Engineer: The target is the NIPSNAP protein from Micromonospora purpureochromogenes: MTPGPVDYRARYMDDCWTHEASVLTGRPQLDGVRMLWCQEFYDGPLDGLAEWRGGEHWYVAVGPVWAERPRRYALHQLTPAQAAAAWQRHHLLDGYQRAAQAGADVAEQWDRAWAERPDHRGAPILGWFTD

The starting nanobody, numbered sequentially along its chain, is: QVQLVESGGGLVQPGGSLRLSCAASGFILSLQLMGWFRQDPGKEREFVAALSRGGGYTAYADSVKGRFTISRDNAKNTLYLQMNNPKPEDTAVYYCARSLGMGSIRDISNYHYWGQGTQVTVSS

Analyst: All structures and binding changes here are computed predictions, not observations.

Engineer: Could S52I in CDR2 weaken the interaction with the target?

Analyst: Yes, it likely weakens it. Serine and isoleucine both rest against target Y42, but binder R53 loses its contact with target W110. The bulkier side chain may displace its neighbour.

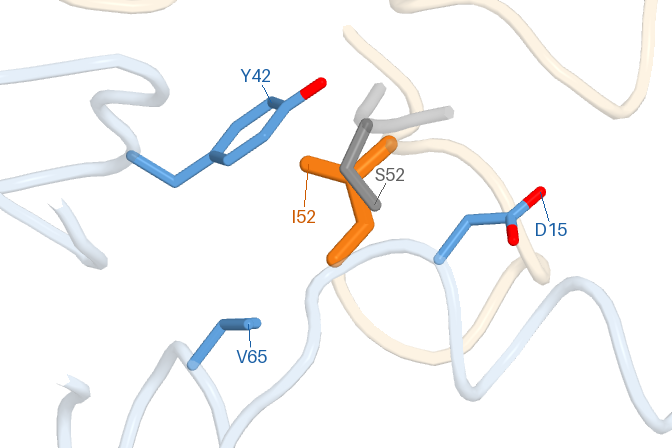
S52I near target D15, Y42 and V65, with the old side chain gray, the new one orange and target residues blue. These views use one predicted model apiece and draw its polar contacts as dashes; some don't hold up in repeat predictions, and the text doesn't count them.

Engineer: What happens to binding if we go with Y57W in CDR2?

Analyst: It is predicted to get much weaker. The tyrosine lies against target Y42 and W66 and hydrogen-bonds to D43. Tryptophan is larger and lacks that hydroxyl, but the variant has no reliable placement, so the cause is uncertain.

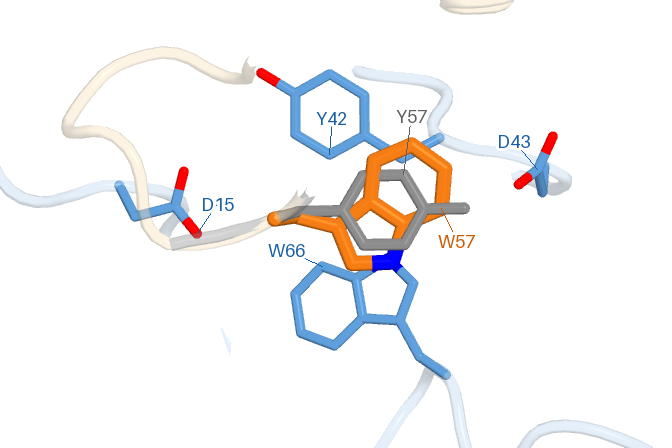
Y57W, laid onto the earlier design's pose, near target Y42, D43 and W66.

Engineer: Is G101F in CDR3 expected to enhance or reduce affinity?

Analyst: Expected to reduce it. The glycine only grazes target Q97, and with phenylalanine the complex cannot be modelled with confidence. There may be no room for a ring.

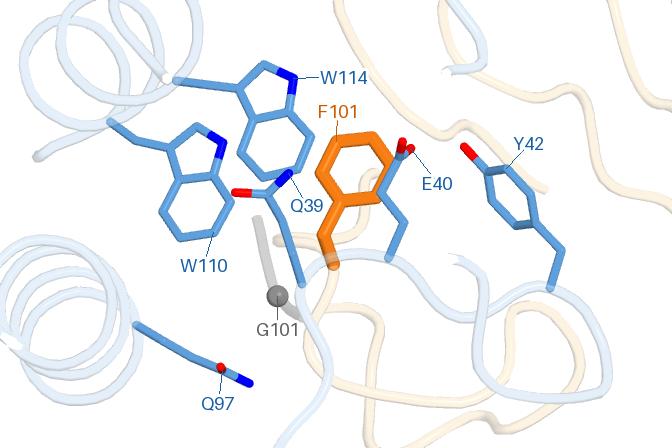
G101F near target E40, Y42, Q97 and W110.

Engineer: Could S52G weaken the interaction?

Analyst: Unlikely; it should strengthen it, and this design becomes the baseline. Glycine makes less contact with target Y42 than serine does. Given the isoleucine result, leaving space here seems more useful than filling it.

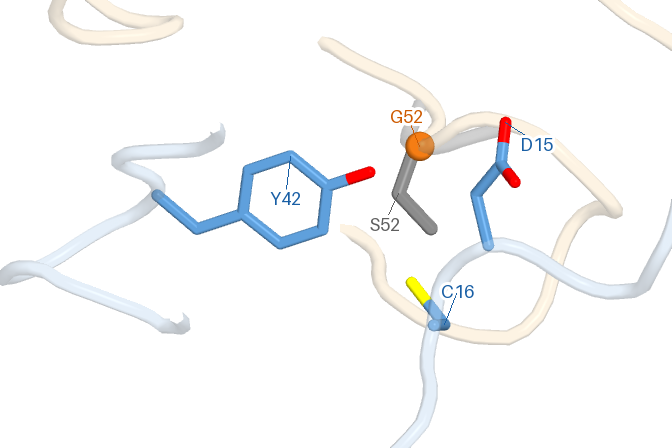
S52G near target D15, C16 and Y42.

Engineer: What happens with R53V/S104P/S109G, across CDR2 and CDR3?

Analyst: Predicted binding gets weaker. Valine gives up the arginine's salt bridge to target E40, backbone hydrogen bond to Y42 and packing against W114. Binder P104 keeps the contact with target F41, and binder G109 gains a backbone hydrogen bond to target Q101. The lost salt bridge is a plausible cause, though the swaps aren't separated.

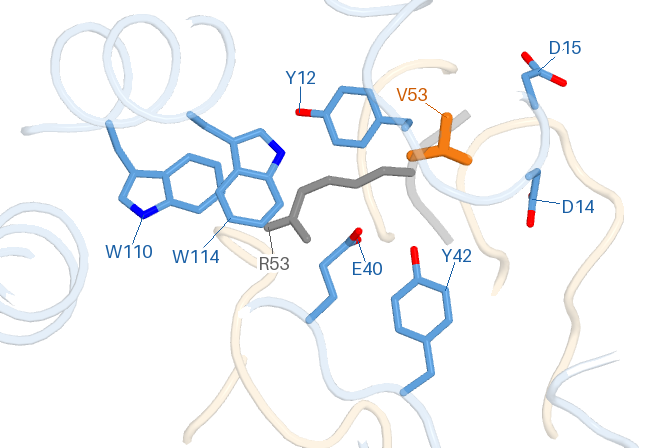
R53V near target E40, Y42 and W114.

Engineer: Is G103K/I105N/Y113W, all in CDR3, expected to enhance or reduce affinity?

Analyst: Expected to enhance it, and all three enter the baseline. Like isoleucine, binder N105 sits against target Y42, but its amide adds hydrogen bonds to the side chain and backbone of target D43. Binder W113 stays against target A107, trading a hydrogen bond to that backbone for one to target D105. Binder K103 makes only light contacts, while binder G101 gains a backbone-to-backbone hydrogen bond with target F41. This design alone can't apportion the credit.

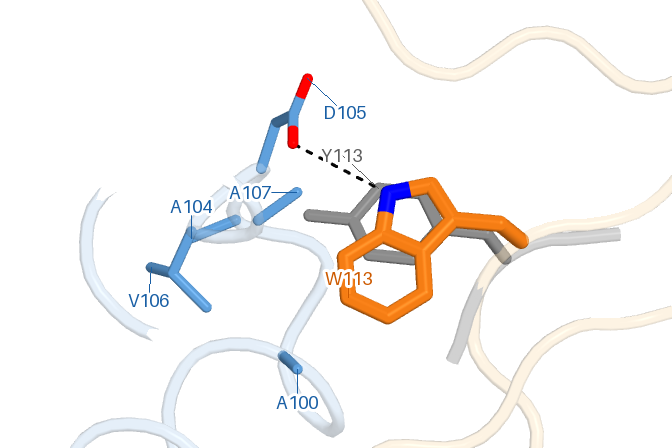
Y113W near target A100, D105 and A107.

Engineer: Could F27I in CDR1 weaken the interaction?

Analyst: Yes, it likely weakens it greatly. The phenylalanine only brushes target R9 and D111, and isoleucine has no lasting contact. However, binder Q32 loses its hydrogen bond to target D111, and binder N105 its packing against target Y42. The ring may support the loop's shape.

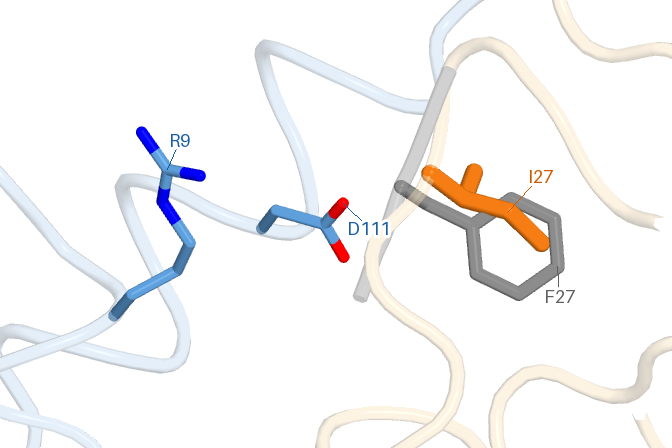
F27I near target R9 and D111.

Engineer: What happens if we go with T58G in CDR2?

Analyst: Predicted binding improves, so the baseline takes this swap. Both residues merely skim target Y42. Binder K103 now rests against target Q97, while binder Y57 loses its packing with target Y42 and binder H112 its hydrogen bond to target Q97. These shifts don't clearly explain the gain.

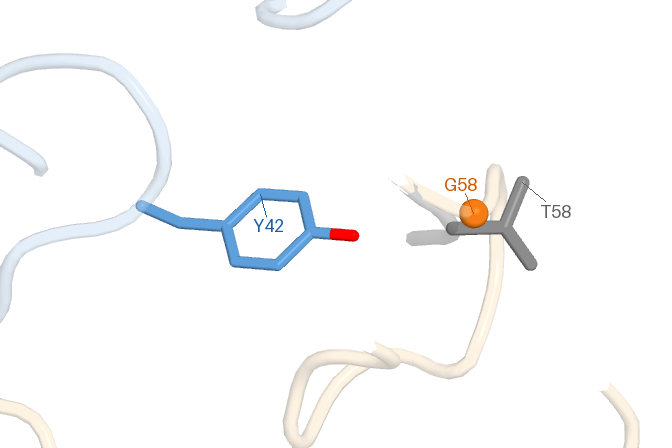
T58G near target Y42.

Engineer: Is M102E in CDR3 expected to enhance or reduce affinity?

Analyst: Expected to reduce it. Methionine nestles against target L93, Q97 and W110. Glutamate keeps only W110 and brings a negative charge near target D94, so lost packing and repulsion probably both contribute.

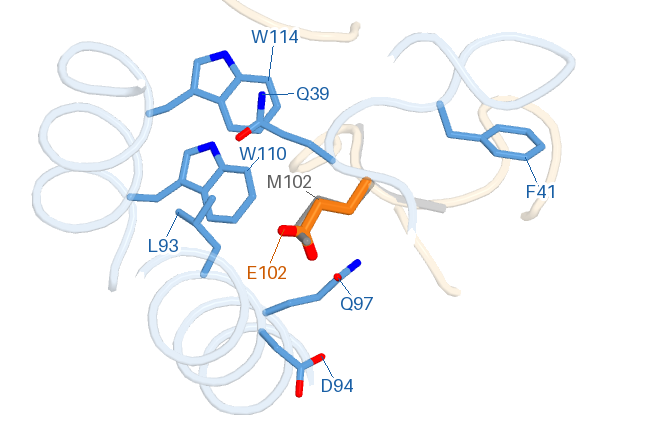
M102E near target L93, D94, Q97 and W110.

Engineer: Could G54R in CDR2 weaken the interaction?

Analyst: Unlikely; it should stay similar, and the baseline keeps glycine. Instead of grazing target D15 and C16, the arginine reaches Y12 and W17 and forms a salt bridge with E40. Binder R53 already pairs with that glutamate, so a second partner may add little.

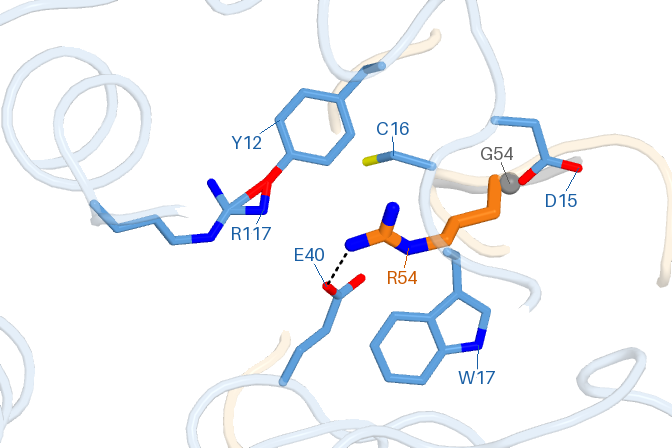
G54R near target Y12, W17 and E40.

Engineer: What happens with G56R in the same loop?

Analyst: Predicted binding is roughly unchanged, so the swap isn't kept. Glycine lightly touches target W66, and arginine finds no consistent partner.

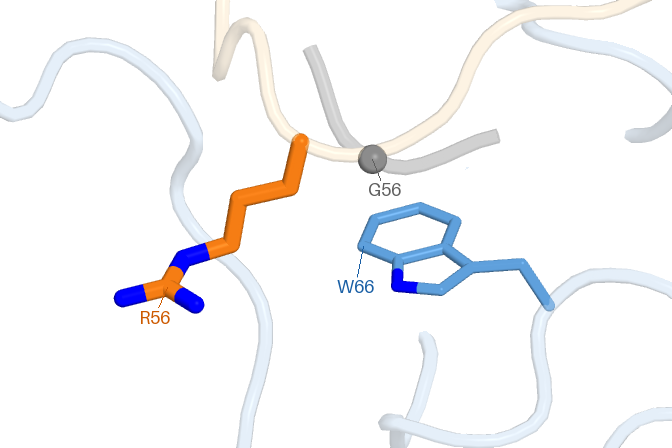
G56R near target W66.

Engineer: Is L33D in CDR1 expected to enhance or reduce affinity?

Analyst: Expected to reduce it sharply. Leucine's hydrophobic contact with target Y42 gives way to a negative charge near target E40, which probably repels it. Binder N105 also loses a hydrogen bond to target D43.

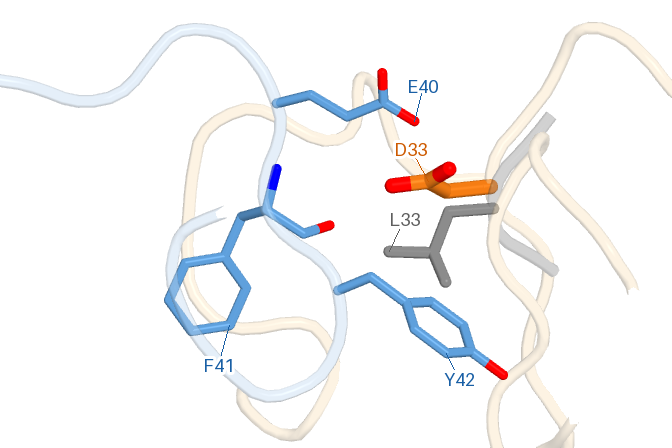
L33D near target E40, F41 and Y42.

Engineer: Could I28F/G101A/S104T, across CDR1 and CDR3, weaken the interaction?

Analyst: Yes, it likely does. Binder F28 gains packing against target R9, and binder T104 against target F41, while binder A101 keeps the backbone bond to F41. But binder R53 ends up near the like-charged target R117. That could offset the added packing, though no single swap can be blamed.

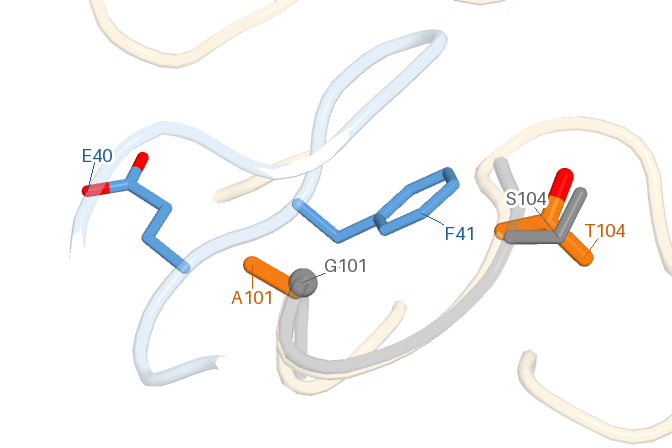
G101A/S104T near target E40 and F41.

Engineer: What happens if we go with G56F?

Analyst: Nothing really; predicted binding stays about level, and glycine remains. The ring settles against target W66, and binder Y57 regains its packing with target Y42. With arginine also neutral, this position seems tolerant but unrewarding.

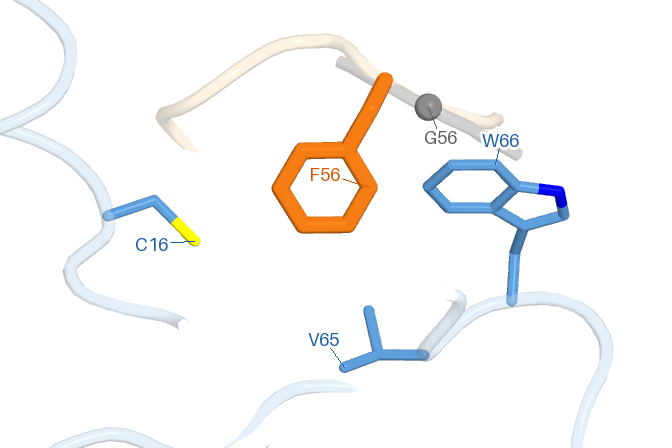
G56F near target C16, V65 and W66.

Engineer: Is L33Y/A59L/R106H expected to enhance or reduce affinity?

Analyst: Expected to reduce it. Binder Y33 keeps the contact with target Y42 and adds a hydrogen bond to E40. Binder L59 trades a backbone hydrogen bond to target Y42 for packing against Y42 and D43. Target D43 loses both its salt bridge with binder R106 and a hydrogen bond from binder N105. Those losses may outweigh the gains, but the swaps' effects are entangled.

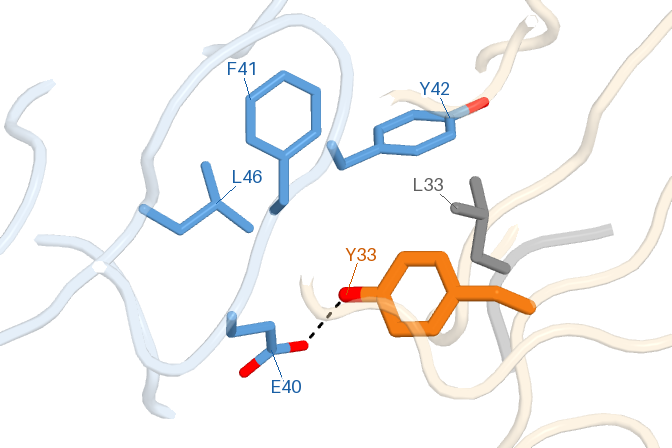
L33Y near target E40, F41 and Y42.

Engineer: Could N105I, restoring the starting residue, weaken the interaction?

Analyst: Yes, it likely weakens it. Isoleucine still meets target Y42 but cannot hydrogen-bond to D43. Binder A50, Y57 and A59 lose backbone hydrogen bonds to target Y42, and new bonds from binder R53 and Y57 apparently don't compensate. This isolates the asparagine as useful in the baseline.

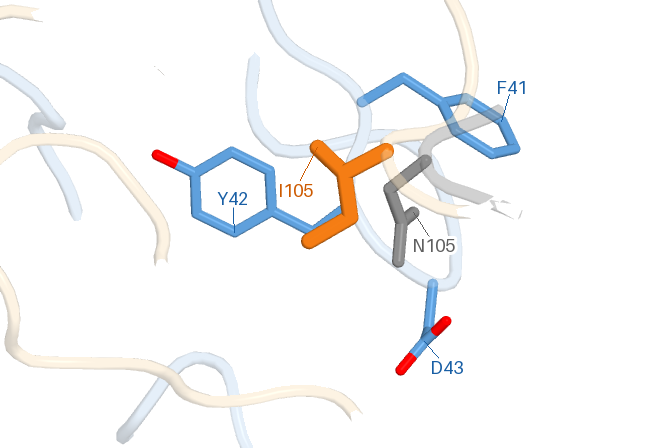
N105I near target F41, Y42 and D43.

Engineer: What happens with R53N/L100F/S104R?

Analyst: Predicted binding gets much weaker. Binder N53 loses the salt bridge to target E40 and the packing against W114. Binder F100 adds target A100 to leucine's contacts with Q97 and W110, and binder R104 leans on target F41, while binder K103 leaves target Q97. Both designs that replace R53 fare worse, which suggests it matters, though neither changes it alone.

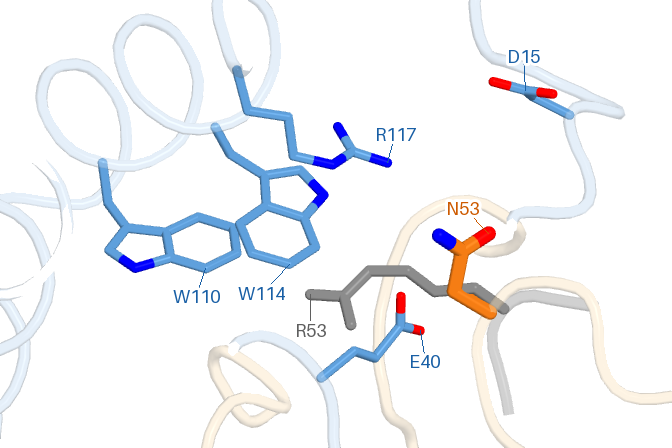
R53N near target E40, W114 and R117.

Engineer: Which design is best overall?

Analyst: The baseline carrying S52G/T58G/G103K/I105N/Y113W, which has a confidently modelled interface and is predicted to bind far better than the start.

Its sequence is: QVQLVESGGGLVQPGGSLRLSCAASGFILSLQLMGWFRQDPGKEREFVAALGRGGGYGAYADSVKGRFTISRDNAKNTLYLQMNNPKPEDTAVYYCARSLGMKSNRDISNYHWWGQGTQVTVSS

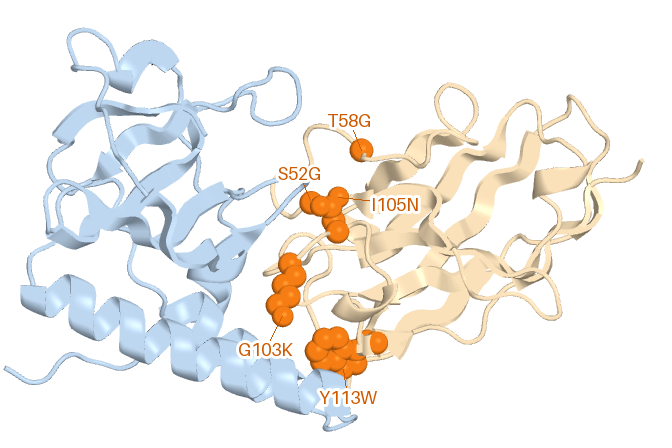
The final complex, with the target pale blue, the binder pale orange and side chains that differ from the start as orange spheres.

Engineer: What does this target want from a binder?

Analyst: The predictions favor positive or polar partners for its acidic residues: binder R53 for target E40, binder N105 and R106 for target D43, and binder Q32 and R98 for target D111. Target Y42 is a hub, contacted by binder L33 and hydrogen-bonded to the backbone of binder A50, Y57 and A59. Binder L100 and M102 supply hydrophobic packing against the target's helices around L93, Q97 and W110.

Elsewhere on the binder, the predictions favor glycine at 52, 58 and 101, phenylalanine at 27 and tyrosine at 57. They argue against negative charges at 33 and 102, next to the target's own acids, and against bulk at 52 and 101. Larger side chains at 54 and 56 can add contacts, but bring no predicted gain.